A binder for this site on the Komagataeibacter UPF0102 protein GLUCOINTEAF2_0202038 faced a mixed chemical problem. Aromatic and aliphatic side chains lay among amides and charged groups, spread over helix, strand and loop, and any polar group buried along with the greasy ones would need a partner to replace its water.

The target sequence was: MTQQDARPAQTGRQRRGRRAFSDGMAAERLAIADLQARGWRVLLHRARTRWGEVDIVALRAGCLMFAEIKARPSLLAAGEAIRPSQVARIMNAAQFLCAANPDWAYDSIRFDVGAVLPGNVVEWIPDAFRQY

The starting design, a 120-residue nanobody, was: QVQLQESGGGLVQPGGSLRLSCAASGSILSAFFFGWYRQDPGKGRELVALIFATGGPYYAGSVKGRFTISRDNAKNTVYLEMSSLKPEDTAVYYCNALKIGASGGLRSFWGQGTQVTVSS

Predicted complex (target, then binder):
Amino acid sequence: MTQQDARPAQTGRQRRGRRAFSDGMAAERLAIADLQARGWRVLLHRARTRWGEVDIVALRAGCLMFAEIKARPSLLAAGEAIRPSQVARIMNAAQFLCAANPDWAYDSIRFDVGAVLPGNVVEWIPDAFRQY
Amino acid sequence: QVQLQESGGGLVQPGGSLRLSCAASGSILSAFFFGWYRQDPGKGRELVALIFATGGPYYAGSVKGRFTISRDNAKNTVYLEMSSLKPEDTAVYYCNALKIGASGGLRSFWGQGTQVTVSS
Repeated sequence: MTQQDARPAQTGRQRRGRRAFSDGMAAERLAIADLQARGWRVLLHRARTRWGEVDIVALRAGCLMFAEIKARPSLLAAGEAIRPSQVARIMNAAQFLCAANPDWAYDSIRFDVGAVLPGNVVEWIPDAFRQY
Repeated sequence: QVQLQESGGGLVQPGGSLRLSCAASGSILSAFFFGWYRQDPGKGRELVALIFATGGPYYAGSVKGRFTISRDNAKNTVYLEMSSLKPEDTAVYYCNALKIGASGGLRSFWGQGTQVTVSS
């Protein structure tokens, strides 16, 4: 959990907050459009639970995908942005969402990272959250 | 294959207590979660309580403080201890587990249900 910070510095706080919000929202919308174009049915966007928020939940051909979206300069950078503690929280959130939605029809679950790269290109790291 | 068998339901007066059991035929150690659900006739199943391998339990608001979910891994059994029962708790209670199935994907396993009736 990121500590709440009192930020009196107007320029730094304003620029940082505005950029992070703008990147996240725009990136998620691009990722959703890309998933829909690939035949995914988006079930939830920004699904909040006690264990955290999952950016996208989508279903296609019996595969239930839980996706985190990162706006980064490269696919490698997007993959490296996921920390072990975030993986655990996303996994717990996904387990709750599955339990809370027993009518979802799937036979497999996958955790993906969607990378939104320069030029509004969306690339995917499938199965990015497996514990190996 | 995992099979789930609920037991412990019955008729009880308002304010009474019951303990439901869900016995699994296979190991529960690989399950992502176990959940108790309940269903009124003609309605969908409502999540009542949920237990994770590593997280604290979840309870629906209508039962929080009255119901306790727990598990005994050695007995492959999940419990729902219900106290201060109310007429609106009357339902068929189902046990559910999400775990890796024989095909390698995650699969949901349901028991047959046990009836709980709270009536004077």

All structures here were modelled, so every effect on binding is a prediction rather than a measurement. Numbering is sequential along each chain and follows no antibody scheme.

With I100->L in CDR3, the binder's predicted affinity for the target fell. The mutation only moved a branch point in a hydrophobic side chain, and since neither design adopted a reliable pose, contacts could not explain the drop. The starting design remained the running best.

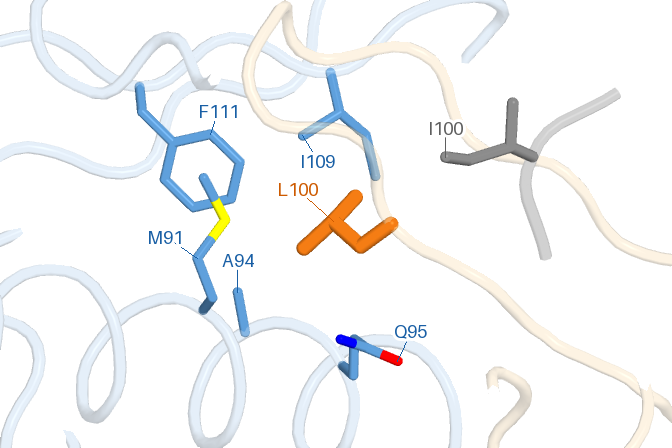
I100->L near target I109 and F111, with the old binder laid onto the new pose, the old side chain gray, the new one orange and target residues blue. The close-ups each come from a single predicted structure, whose polar contacts are dashed; the text goes by what most predictions agree on, which may be fewer bonds.

For Y58->M in CDR2, the computed verdict was neutral for binding. Trading an aromatic ring for a flexible thioether left the binder's placement uncertain, and the mutation was not kept.

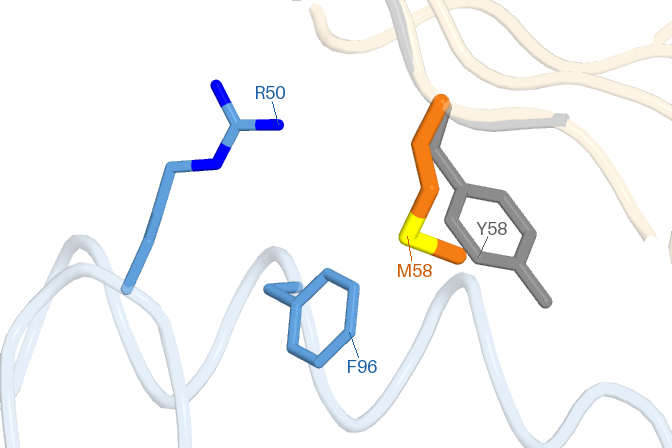
Y58->M near target R50 and F96, with the old binder laid onto the new pose.

If L50->F and Y58->F were made together in CDR2, binding would be compromised, according to the prediction. One added a ring and the other removed a hydroxyl, but there was still no dependable interface to interpret. Both were dropped.

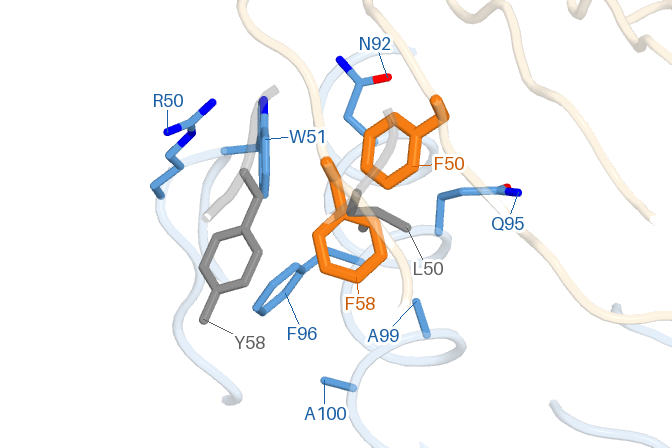
L50->F and Y58->F near target R50, W51, F96 and A99.

The F32->W mutant, altered in CDR1, was predicted to bind far more avidly than the running best. A well-defined pose appeared, with the indole against target A94 and Q95 on a helix, I109 and F111 on a strand, and Q131 in a loop, to which W32 also hydrogen-bonded. Tryptophan offers more surface than phenylalanine plus an NH donor, which plausibly let it anchor across these elements. This mutant became the running best.

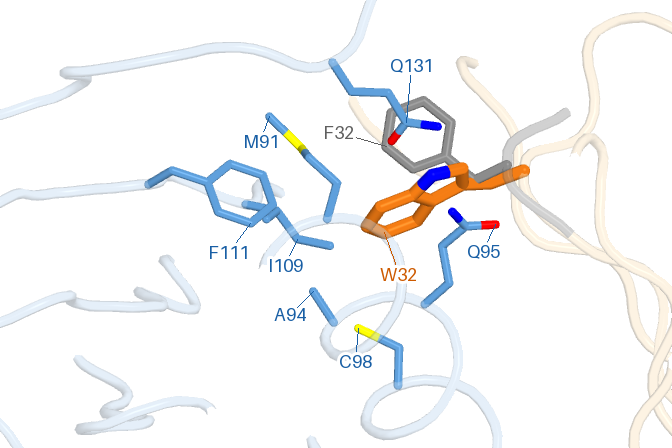
F32->W among target A94, Q95, I109, F111 and Q131.

With F52->L in CDR2 and I100->L in CDR3, modelled affinity rose. F52 had rested on target W51, Q95 and F96, and leucine kept the first two while exchanging F96 for N92. L100 reached target I109, where isoleucine had made no lasting contact. Binder A53 also gained a backbone hydrogen bond to target Q95, while binder L47 and L106 met target F96 and S108, respectively. Both mutations were carried forward, with neither separately credited, since I100->L had been tried alone only before a clear pose existed.

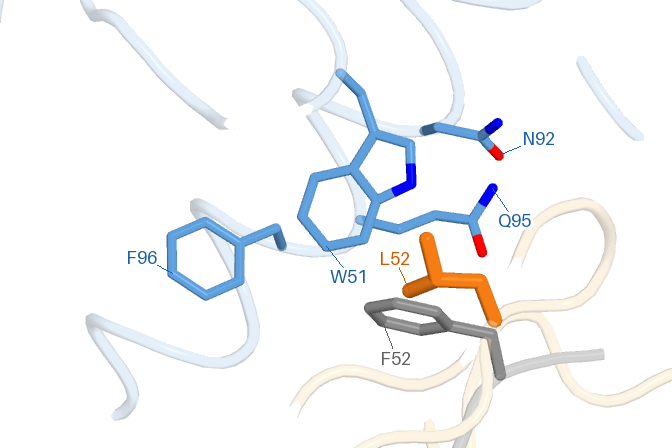
F52->L beside target W51, N92, Q95 and F96.

The pairing of P57->T in CDR2 with G105->R in CDR3 was computed to stabilize binding. Position 57 kept its backbone hydrogen bond to target R50. Glycine had only grazed target D107, whereas arginine lay against it and formed a salt bridge, and binder L98 replaced binder L106 against target Y106. The charge pair was a plausible contributor, though it was not isolated. Both mutations joined the running best.

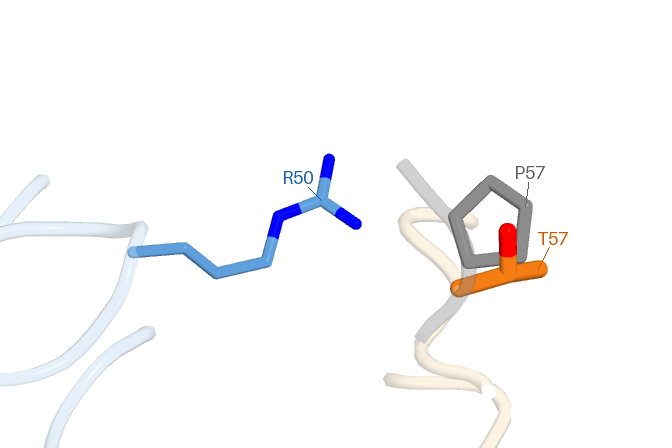
P57->T beside target R50.

If F33->T, L52->W and L98->Y were made, one in each CDR, binding would be expected to suffer badly. F33 had covered target Q95, C98 and A99, L52 had fitted against target W51, N92 and Q95, and L98 had leaned on target Y106. The mutant had no credible pose and was discarded. Lost helix packing or crowding by either new ring could have been responsible.

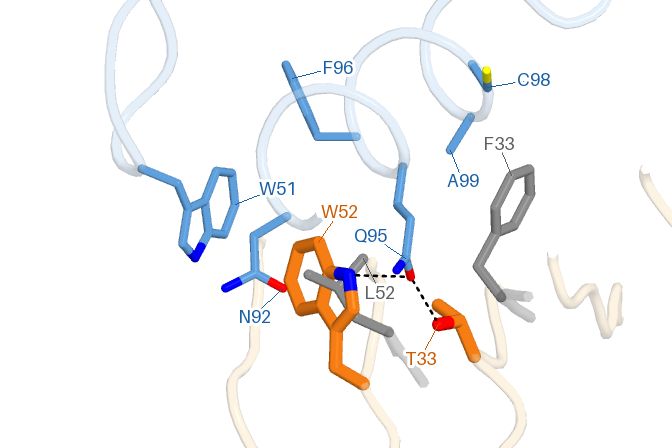
L52->W and F33->T near target W51, Q95, C98 and A99.

The mutant carrying W32->G in CDR1 with L52->K and T54->I in CDR2 was predicted to bind far less avidly than the running best. Glycine barely reached target Q95, lysine retained only target W51, and isoleucine lost threonine's hydrogen bond to target N92. The binder shifted, and its F33 left target C98 and A99 for W51. A few new contacts apparently could not repay these losses, and nothing was kept.

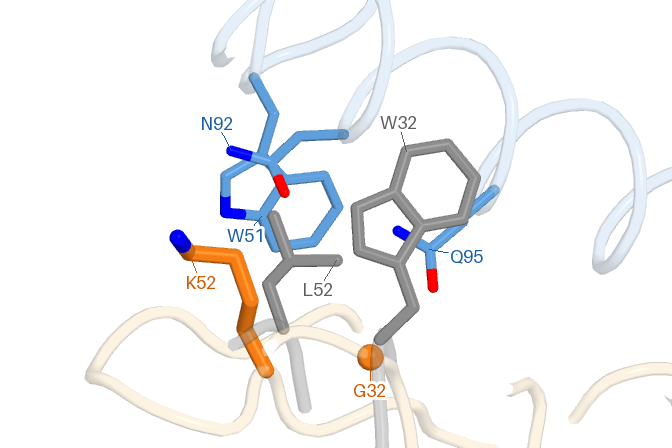
W32->G and L52->K near target W51, N92 and Q95, with the old binder laid onto the new pose.

With L52->A alone, predicted affinity fell sharply. Alanine still touched target W51 but no longer reached N92 or Q95. The pose moved, and binder W32 lost target C98, I109 and Q131, suggesting that leucine's bulk helped seat CDR1 as well as its own loop. Leucine stayed.

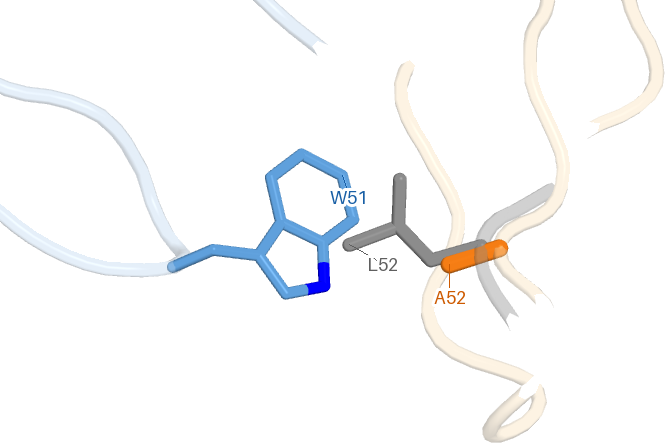
L52->A beside target W51, with the old binder laid onto the new pose.

For L50->I in CDR2 with R105->T in CDR3, the computed verdict was strongly destabilizing. Isoleucine contacted target F96 and A99 just as leucine had, while threonine lost the salt bridge and merely brushed target D107 and S108. Binder W32, L47 and L98 each lost a packing partner too. Removing the long cationic side chain may have hurt, but so may beta branching at position 50. Neither was retained.

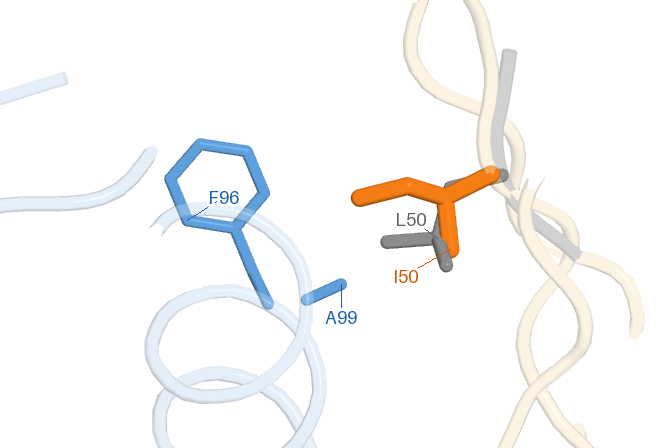
L50->I against target F96 and A99.

If W32->N were made, modelled binding would be severely compromised. The indole had spanned the target from A94, Q95 and C98 to I109, F111 and Q131, and with asparagine no reliable pose remained. A small amide can donate a hydrogen bond but presumably could not fill that space, so tryptophan stayed.

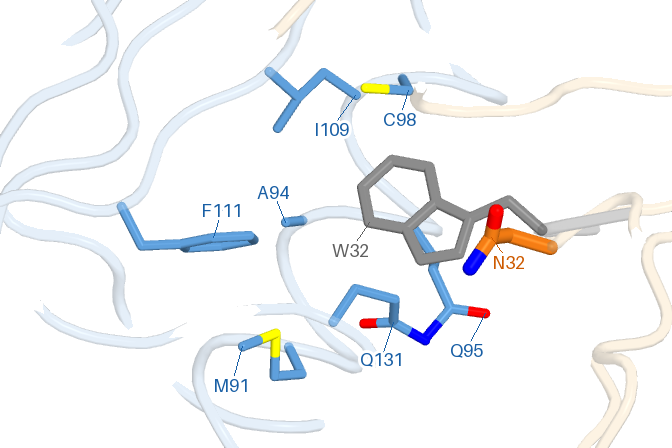
W32->N near target Q95, I109, F111 and Q131, with the mutant laid onto the earlier design's pose.

The T54->D mutant in CDR2 was expected to bind more avidly than the running best, and replaced it. Both side chains hydrogen-bonded to target N92, and binder W32 lost its contact with target C98, so the contacts alone did not explain the gain. A carboxylate may simply have been a better acceptor for the amide of N92.

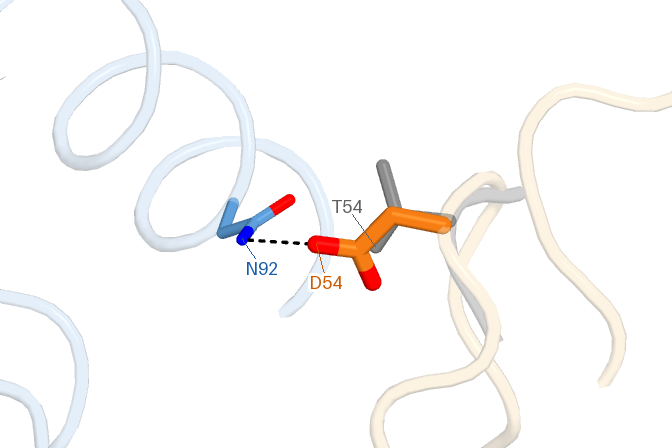
T54->D beside target N92.

With L52->Y, computed affinity dropped steeply. Tyrosine held on to target W51 but traded N92 and Q95 for R50 and F96. In the displaced pose, binder A53 and D54 lost their hydrogen bonds to the helix, and binder W32 came off target F111. Phenylalanine had been accommodated here earlier, so the hydroxyl may have worsened the fit of an already bulky ring. Leucine was retained.

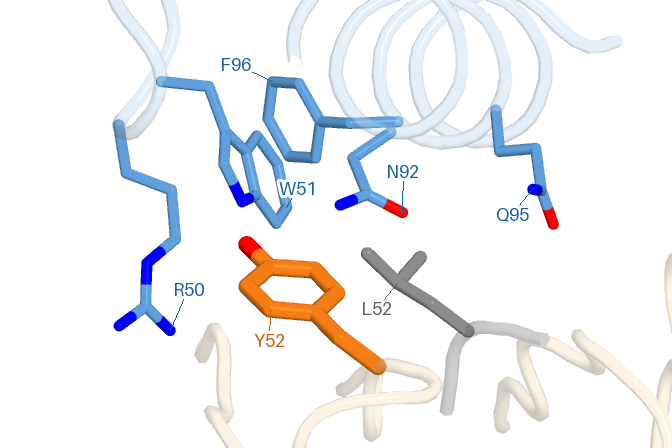
L52->Y among target R50, W51, N92, Q95 and F96.

The combination of G56->A in CDR2 with K99->R and L106->V in CDR3 was predicted to stabilize binding. Alanine added packing on target W51, while neither residue at binder position 99 made steady contact. Valine preserved leucine's backbone hydrogen bond with target D107 and its packing on D107, S108 and I109, and added target Y106. Binder G104 gained a backbone pairing with target I109, and framework Y37 met target P102. Valine's preference for extended backbone may have helped align CDR3 with the target strand, although no mutation was isolated. The gain came despite binder R105 losing its salt bridge, and all three were carried forward.

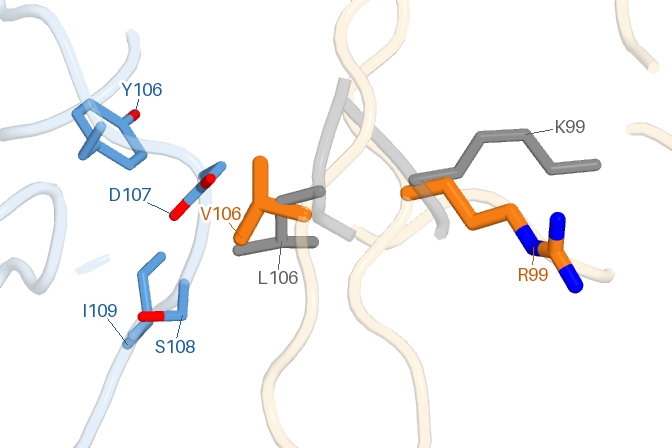
L106->V and K99->R near target Y106, D107, S108 and I109.

If W32->L, D54->Y and A102->W were made across the three CDRs, predicted binding would be greatly weakened. Leucine only skimmed target Q95 and I109, tyrosine gave up the hydrogen bond to target N92 for a glancing touch on Y132, and position 102 lost its backbone hydrogen bond to target R130. Each change removed an interaction, so blame could not be apportioned, and the set was dropped.

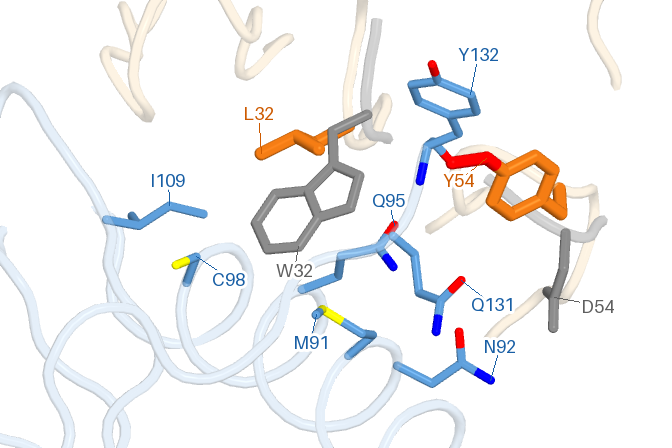
W32->L and D54->Y near target N92, Q95, I109 and Y132.

The mutant with W32->Q and A56->R was modelled as binding far less avidly than the running best. Arginine still lay on target W51, but glutamine scarcely touched target Q95 and Q131. Binder L52 slipped off target N92, and the hydrogen bonds from binder A53 and D54 disappeared. Losing the indole was the likelier cause, given W32->N, though arginine could have contributed. Neither was kept.

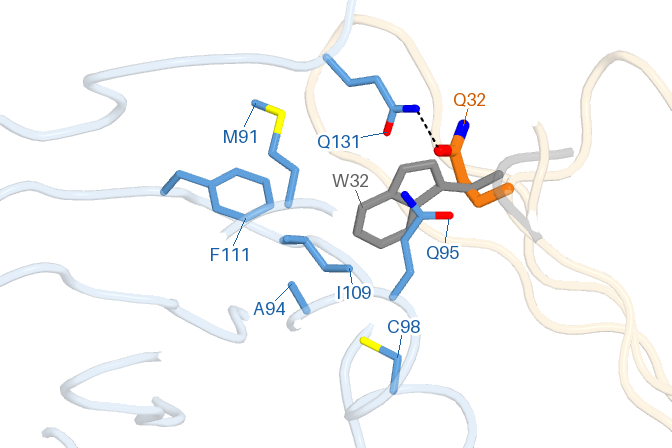
W32->Q among target A94, Q95, I109, F111 and Q131.

The best design overall carried F32->W, F52->L, T54->D, G56->A, P57->T, K99->R, I100->L, G105->R and L106->V. It had a confidently modelled interface and was predicted to bind far better than the start.

Its sequence was: QVQLQESGGGLVQPGGSLRLSCAASGSILSAWFFGWYRQDPGKGRELVALILADGATYYAGSVKGRFTISRDNAKNTVYLEMSSLKPEDTAVYYCNALRLGASGRVRSFWGQGTQVTVSS

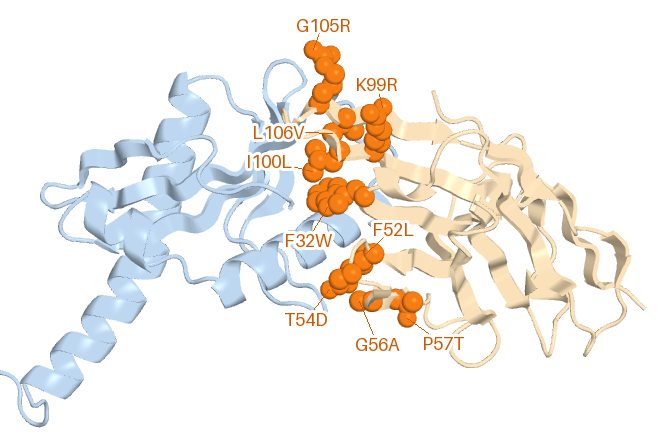
The final complex, with the target pale blue, the binder pale orange and side chains that differ from the start as orange spheres.

Above all, the predictions favored tryptophan at binder position 32, bridging the target's helix and strand and hydrogen-bonding to Q131. They also favored a mid-sized leucine at 52, against target W51, N92 and Q95, and an acceptor such as aspartate at 54, facing target N92. Hydrophobic binder residues F33, L50 and Y58 covered more of the helix. On the weaker evidence of combined mutations, the models preferred alanine at 56 and a CDR3 with L100, R105 and V106, its backbone paired with target D107 and I109, though the salt bridge appeared dispensable. They argued against replacing the indole with anything smaller, shrinking or enlarging L52, and giving up CDR2's hydrogen bonds to the helix.